# Side-chain recognition between a minibinder and an SMI1/KNR4 family protein

The starting design was a helical minibinder of 92 residues, directed against an SMI1/KNR4 family protein from Comamonadaceae.

Target sequence: MEQPSSSPTVRLDEAALRAIASAYPGLAADYLAYLRDTGWGESASGCMIYSAPVPAHEIYGPDAALGGKLLLGDDFQGHCLGYDLQARCYGEVSPEGLWQPWPADQGLASYVA

Starting binder sequence: SLKEILKEAFRERVALAGEFPKLSKKDLKEALQKLLDKTISLGRNEKGASEKEKEERVKYARNALRAMVIANAFRSSDPKVKETLKEWVAEN

The predicted pose of the binder on its target:
Amino acid sequence: MEQPSSSPTVRLDEAALRAIASAYPGLAADYLAYLRDTGWGESASGCMIYSAPVPAHEIYGPDAALGGKLLLGDDFQGHCLGYDLQARCYGEVSPEGLWQPWPADQGLASYVA
Amino acid sequence: SLKEILKEAFRERVALAGEFPKLSKKDLKEALQKLLDKTISLGRNEKGASEKEKEERVKYARNALRAMVIANAFRSSDPKVKETLKEWVAEN
């Protein structure tokens, strides 16, 4: 039996999910499903999932060569979970702004579970 | 630890977000600035950290809070709130 009240998460309603999907065509289905079914906030793994994707250049600046990448959350210690809209894979952004892609078949569960 | 500091800032931001539409632009920016200043102070005061670690923690705390505010701005339907959050991010 899950303990849904041990870590506050807030599920997104359909309008918010549509807004995100419209803004970022090609986002992973498991990410949108997580926002719908579990919600943004502190994950079971103790990481943060933001209430919407954040363009990586908004945080690391345009010179960090992070075009087409979104930040989805972080580990509360400066390492971000990201998603590459062009390659359609998850990855991580180091504190220095360096992209490290995950294997194409690695999904969100490895970060949030 | 930095993790607990950022979790605390998240909880305060969530509570504050419910009040955003009720605040003036000035008061909203002041509330965010107070939260940022508190988060930075807690990160700098963590026992056992070198000066380099303190500087890195401040950078991470700022970026994490800015990311959370950017996400909130995307989600906000209130034009005053959305624009004020964007202005605050640009200023910090």
């Amino acid at each position: 039996m899950e303990q849904p009240s041990s870590s506050p998460t807030v599920r997104l309603d359909e309008a918010a999910l549509r807004a995100i999907a419209s803004a970022y065509p090609g986002l992973a289905a498991d990410y949108l499903a997580y926002l719908r079914d579990t919600g943004w906030g502190e994950s079971a793994s103790g990481c943060m999932i933001y209430s919407a994707p954040v363009p990586a250049h908004e945080i690391y600046g345009p010179d960090a060569a992070l075009g087409g990448k979104l930040l989805l959350g972080d580990d509360f210690q400066g390492h971000c979970l990201g998603y590459d809209l062009q390659a359609r894979c998850y990855g991580e952004v180091s504190p220095e702004g360096l992209w490290q892609p995950w294997p194409a078949d690695q999904g969100l569960a490895s970060y949030v579970a | 630890s930095l993790k607990e500091i950022l979790k605390e800032a998240f909880r305060e931001r969530v509570a504050l977000a419910g009040e955003f539409p009720k605040l003036s632009k000035k008061d909203l920016k002041e509330a965010l600035q107070k939260l940022l200043d508190k988060t930075i102070s807690l990160g700098r005061n963590e026992k056992g950290a070198s000066e380099k670690e303190k500087e890195e923690r401040v950078k991470y705390a700022r970026n994490a809070l800015r990311a959370m505010v950017i996400a909130n701005a995307f989600r906000s339907s209130d034009p005053k709130v959305k624009e004020t959050l964007k202005e605050w991010v640009a200023e910090n």

Two binder helices formed the interface. On helix 1, K3, L6 and K7 lay against target F76, K7 and R11 formed salt bridges with target E42, and F10, R13 and V14 gathered around target W40. Helix 3 ran from target G78 and P95, past I59 and Y50, to a nonpolar patch that included L12, I20 and A23. All structures and binding changes were computed predictions, and none was checked by measurement.

## Step 1. Y60S and F74I

Binder Y60 rested on target G78 and P95, and binder F74 on target I20, A23 and A52. With Y60S and F74I, the modelled interface deteriorated sharply. Serine only grazed target Q77 and G78, and isoleucine P53 and P55. Both side chains were probably too short to replace the rings, though their effects could not be separated.

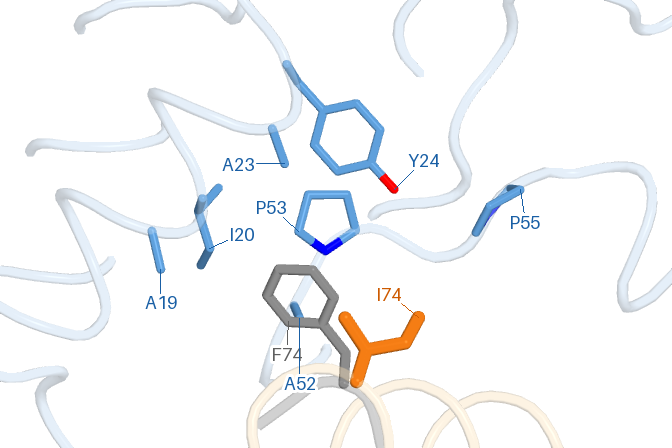
F74I near target I20, A23, A52, P53 and P55, with the old side chain gray, the new one orange and target residues blue. Only one of the repeated predictions is pictured each time, with dashes for its possible hydrogen bonds; the discussion ignores those that don't recur across predictions.

## Step 2. F10R and F74V

F10R replaced a ring touching target W40, G41 and M48, while F74V shortened the side chain facing target I20 and A23. The variant was predicted to bind far more weakly and could not be placed reliably. A charge in nonpolar surroundings and reduced reach at position 74 were both plausible causes.

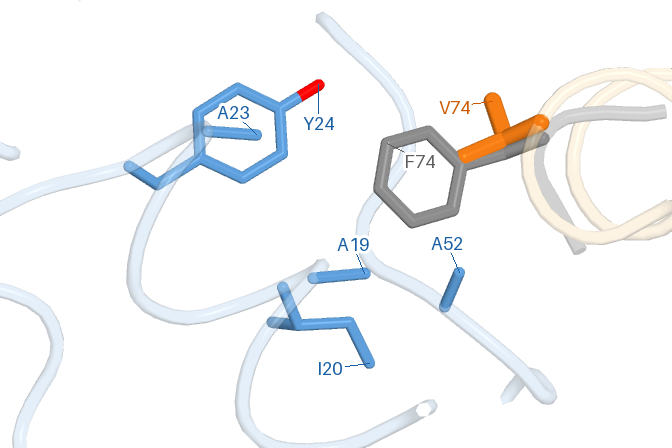
F74V, superimposed on the earlier design's pose, near target I20, A23 and A52.

## Step 3. Y60A and N63D

Y60A removed the ring lying on target G78 and P95, and N63D put a charge on a residue touching target I59. Together they were predicted to be very harmful. Aspartate still met I59, but alanine merely brushed target Q77 and G78, and binder R66 and M68 lost packing. Helix 3 appeared to sit less snugly.

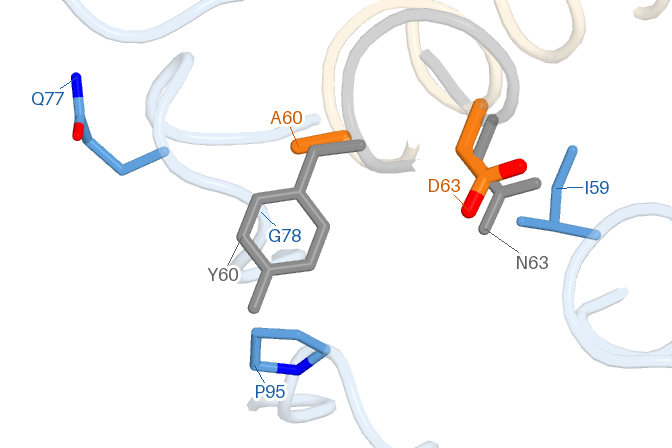
Y60A and N63D beside target I59, Q77, G78 and P95.

## Step 4. K7G

Binder K7 lay against target F76 and paired with target E42. K7G alone made the modelled interface deteriorate greatly. Glycine scarcely reached F76, the salt bridge vanished, and binder M68 and R75 also lost contacts. Lysine probably served through both its charged tip and its hydrocarbon stem, and glycine may also have destabilized the helix.

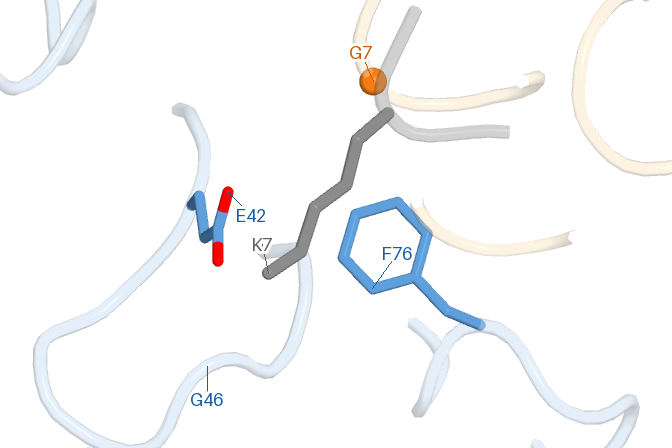
K7G with target E42, G46 and F76.

## Step 5. E30K and F74L

E30K reversed a charge on helix 2, at a residue with no stable target contact, and F74L replaced the ring on target I20, A23 and A52. Predicted binding was much weaker. K30 remained unengaged, while leucine lightly touched target Y24, A52 and P53. Loss of the broad aromatic face was the likelier cause, although it was not tested alone.

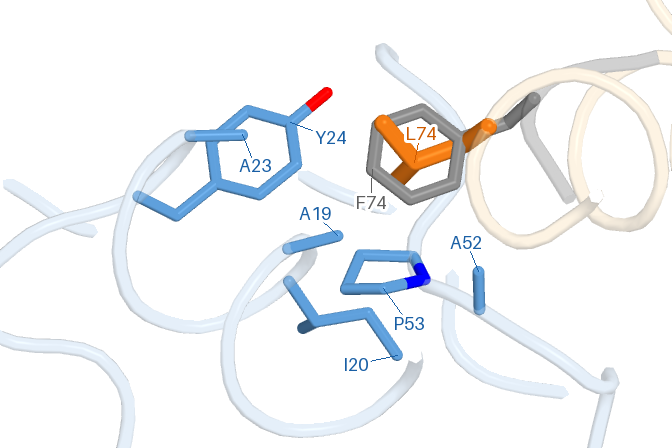
F74L among target I20, A23, Y24, A52 and P53.

## Step 6. N63R and R66V

Binder N63 and R66 both touched target I59, and R66 also hydrogen-bonded to the backbone of target E58. The combination of N63R and R66V was predicted to be harmful. The new arginine met target I59 and Y60 and bonded to the backbone of target P95, but valine hardly reached I59. The gains at position 63 apparently did not repay the losses at 66.

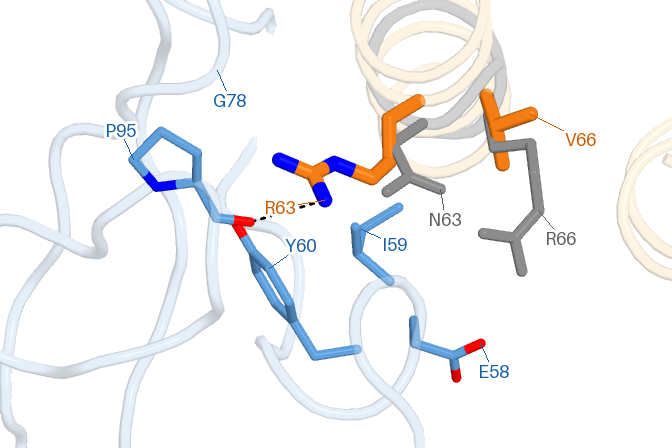
N63R and R66V near target E58, I59, Y60 and P95.

## Step 7. K7L and Y60L

K7L and Y60L placed leucines where lysine had engaged target E42 and F76 and tyrosine had covered target G78 and P95. The modelled interface deteriorated severely, leaving no dependable pose. Leucine offered neither a charge nor a flat ring, and either absence might have mattered.

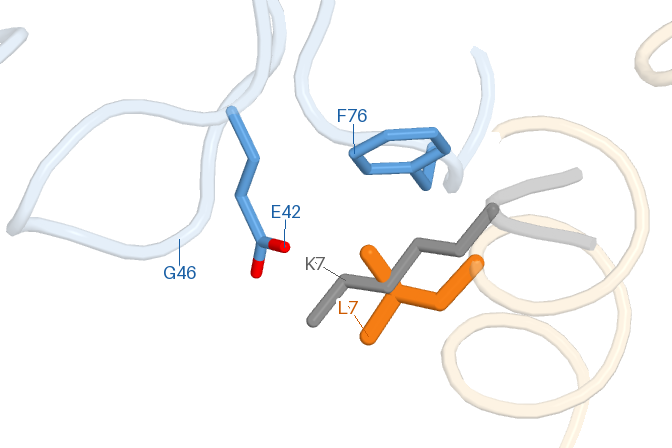
K7L beside target E42, G46 and F76.

## Step 8. K7H and A71Y

K7H changed the lysine paired with target E42, and A71Y enlarged a small residue nestled against target S51 and A52. This design was predicted to bind much more weakly, and its placement was uncertain. Tyrosine may have crowded the target, while histidine, shorter and mostly neutral, probably could not maintain the salt bridge.

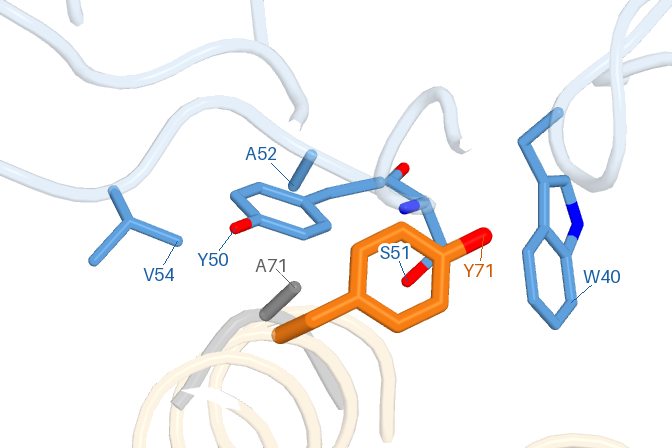
A71Y, overlaid on the earlier design's pose, with target W40, Y50, S51, A52 and V54.

## Step 9. R66M

R66M removed the arginine that bonded to the backbone of target E58 and leaned on target I59. The modelled interface deteriorated. Methionine only skimmed I59, and binder M68 and R75 lost contacts too. Like valine, it had no side-chain hydrogen-bond donor, which suggested that arginine's polar tip mattered here.

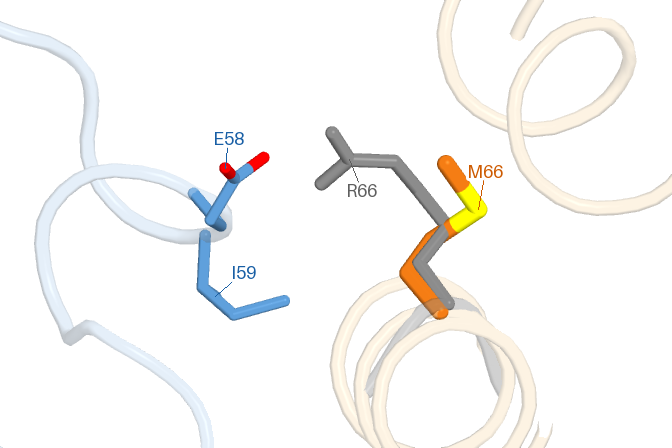
R66M next to target E58 and I59.

## Step 10. R11N

Binder R11, which formed a salt bridge with target E42, became asparagine. R11N was predicted to be harmless but brought no advantage and was not kept. Asparagine gave up the bridge and faintly touched target S7. This ion pair seemed dispensable, perhaps because binder K7 still engaged E42.

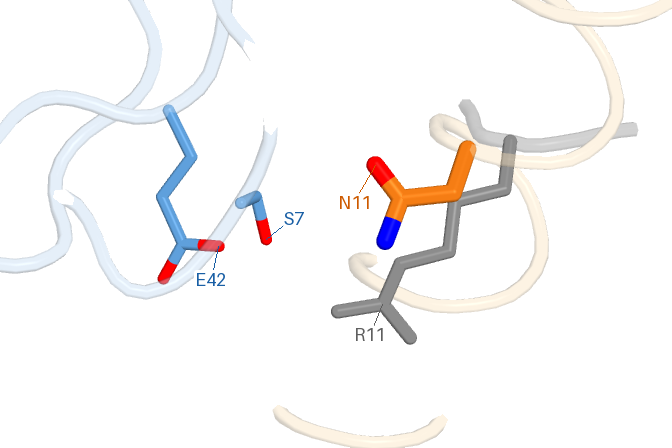
R11N with target S7 and E42.

## Step 11. M68L and R75K

M68L altered a residue lying on target M48 and Y50. R75K replaced one that touched target L12, S51 and A52 and bonded to the S51 backbone. The pair was predicted to bind more weakly. Leucine retained its partners, but lysine kept only L12, and binder R66 slipped off target I59. Reduced packing may have outweighed new backbone hydrogen bonds from binder A71 and N72 to target S51.

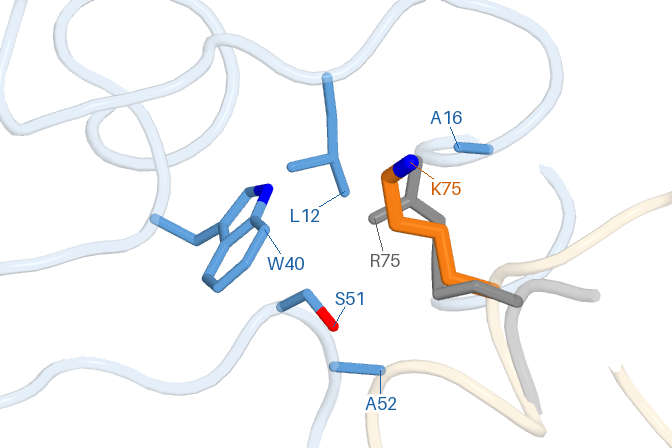
R75K near target L12, A16, S51 and A52.

## Step 12. F10K and N72S

F10K replaced the ring against target W40, G41 and M48, and N72S shortened a residue in slight contact with target S51. The mutations were predicted to be highly harmful, and no trustworthy pose emerged. As with F10R, a positive charge may have suited this site poorly, but a second mutation clouded both comparisons.

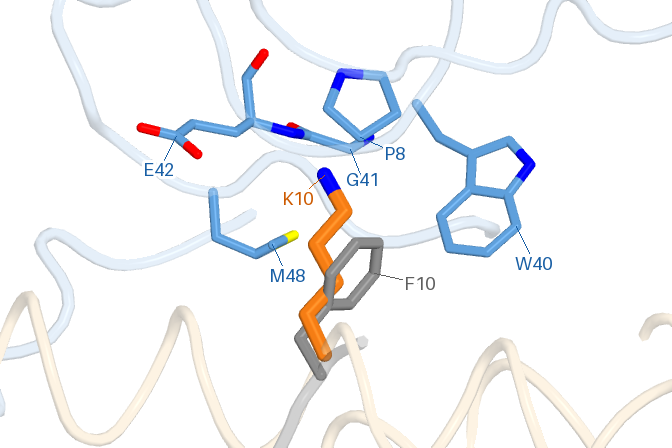
F10K, placed on the earlier design's pose, with target W40, G41, E42 and M48.

## Step 13. L6V and F74I

L6V trimmed a residue touching target F76, and F74I again replaced the ring on target I20, A23 and A52. A large deterioration of the modelled interface followed. Valine still met F76, whereas isoleucine held only A52. Incomplete coverage of the nonpolar patch was once more the likely explanation.

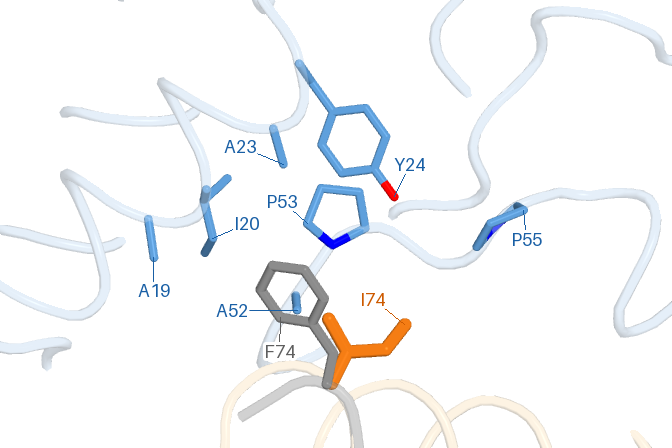
F74I facing target A19, I20, A23 and A52.

## Step 14. L2I

Binder L2 sat at the fringe, just brushing target F76 and Q77. L2I left predicted binding essentially unchanged, so the start remained the best design so far. Isoleucine made no lasting target contact, and gains and losses elsewhere seemed to balance.

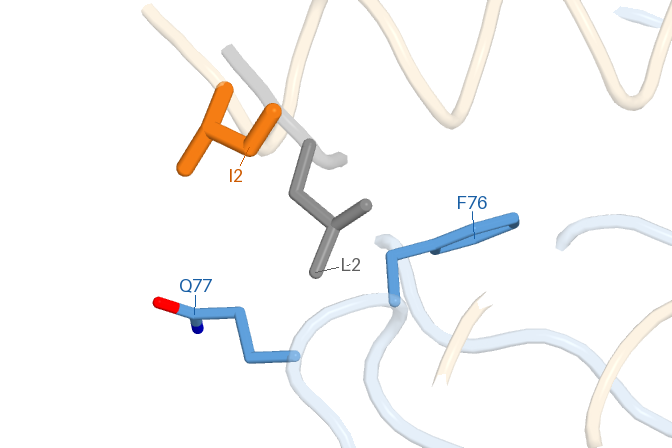
L2I near target F76 and Q77.

## Step 15. R57F and R75I

R57F changed a residue with no persistent target contact. R75I replaced the arginine that lay on target L12, S51 and A52 and bonded to the S51 backbone. The modelled interface improved, and both mutations were carried forward. F57 stayed unengaged, while isoleucine settled against target L12, A16, I20 and S51. Fuller nonpolar packing probably outweighed the lost hydrogen bond, although an indirect contribution from F57 could not be excluded.

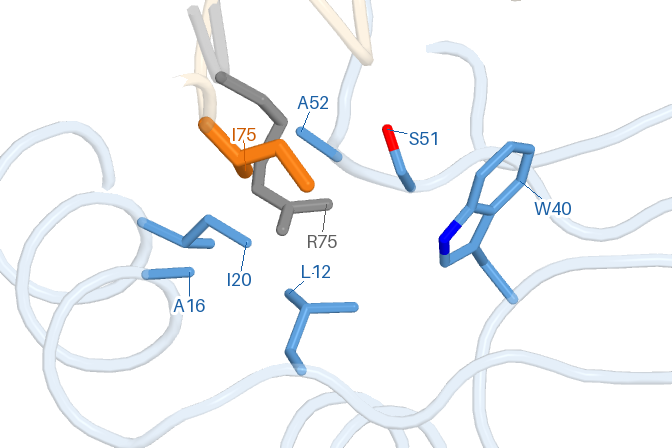
R75I among target L12, A16, I20 and S51.

## Step 16. R13F

In the best design so far, binder R13 only grazed target W40. With R13F, the design was predicted to bind more tightly, and the mutation was kept. Phenylalanine rested against W40, and binder F10 gained contact with target E42, though binder I75 lost target L12. An aromatic ring probably matched the tryptophan surface better than a flexible, charged chain.

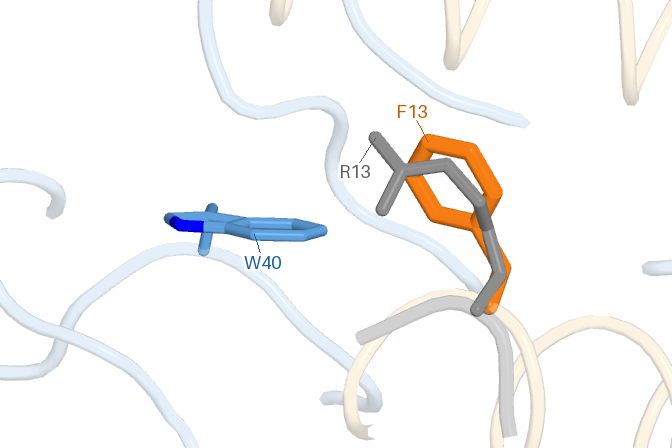
R13F beside target W40.

## Step 17. F10A and A64Q

F10A removed a ring that now touched target W40, G41, E42, M48 and F76. A64Q lengthened a residue that scarcely reached target M48 and D74. The pair was predicted to be helpful and was carried forward. Alanine kept only F76, while glutamine hydrogen-bonded to D74 and lay against D74 and F76. Binder K7 gained packing on target E42 and G46, and binder K59 bonded to the backbone of target P95. Removing the ring may have made room for glutamine, but neither mutation was tested alone.

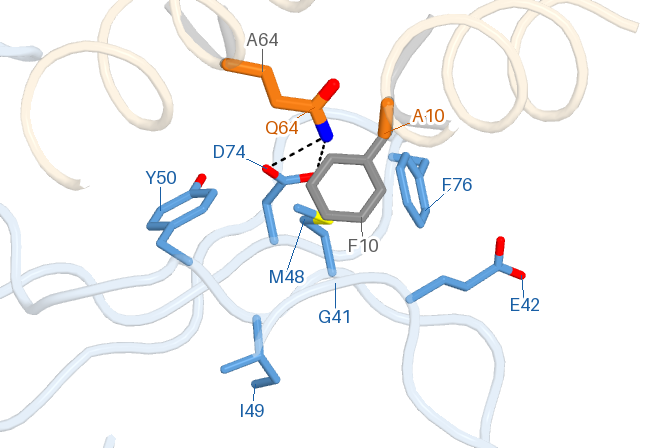
F10A and A64Q with target G41, E42, M48, D74 and F76.

## Step 18. E46L and A49V

E46L and A49V changed binder loop residues that had no regular contact with the target. They were predicted to be harmless, with no clear benefit, and were not retained. Neither new side chain engaged the target, which probably explained why the added hydrophobicity achieved so little.

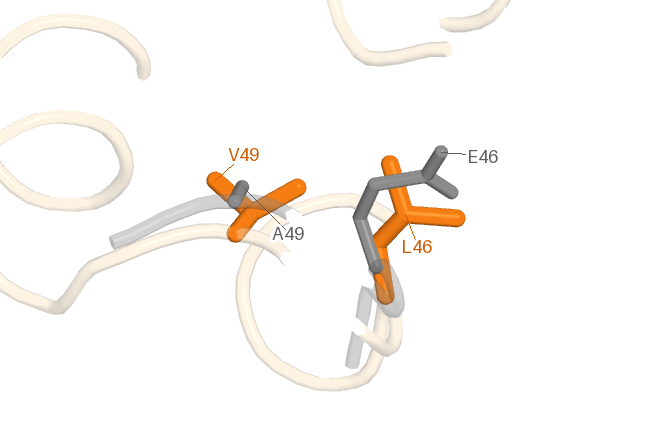
E46L and A49V, with no target residue close enough to be drawn.

## The final design and what the target favored

The best design overall came from step 17 and carried F10A, R13F, R57F, A64Q and R75I. It was predicted to bind far more tightly than the start, through a confidently modelled interface.

Final binder sequence: SLKEILKEAAREFVALAGEFPKLSKKDLKEALQKLLDKTISLGRNEKGASEKEKEEFVKYARNQLRAMVIANAFISSDPKVKETLKEWVAEN

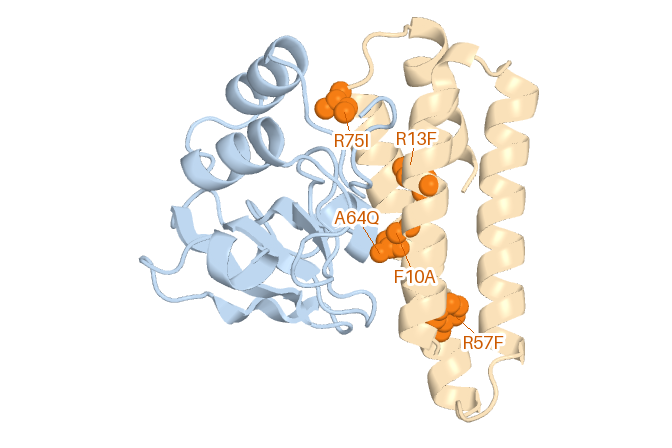
The final complex, with the target pale blue, the binder pale orange and side chains differing from the start as orange spheres.

On binder helix 1, the predictions favored lysine at position 7, spanning target E42 and F76, and phenylalanine at 13 against target W40. Alanine at 10 was favored in combination with glutamine at 64, which reached from helix 3 to target D74.

On helix 3, they favored phenylalanine at 74 and isoleucine at 75 over the nonpolar patch around target I20, arginine at 66 for the backbone of target E58, tyrosine at 60 over target G78 and P95, and a small residue at 71. Except at 66, these preferences were inferred from paired mutations.

The predictions argued against losing K7 or R66 and, less certainly, against removing the rings at 60 and 74, placing a positive charge at 10 or adding bulk at 71. The mutations tried at binder positions 2, 11, 46 and 49 made little predicted difference.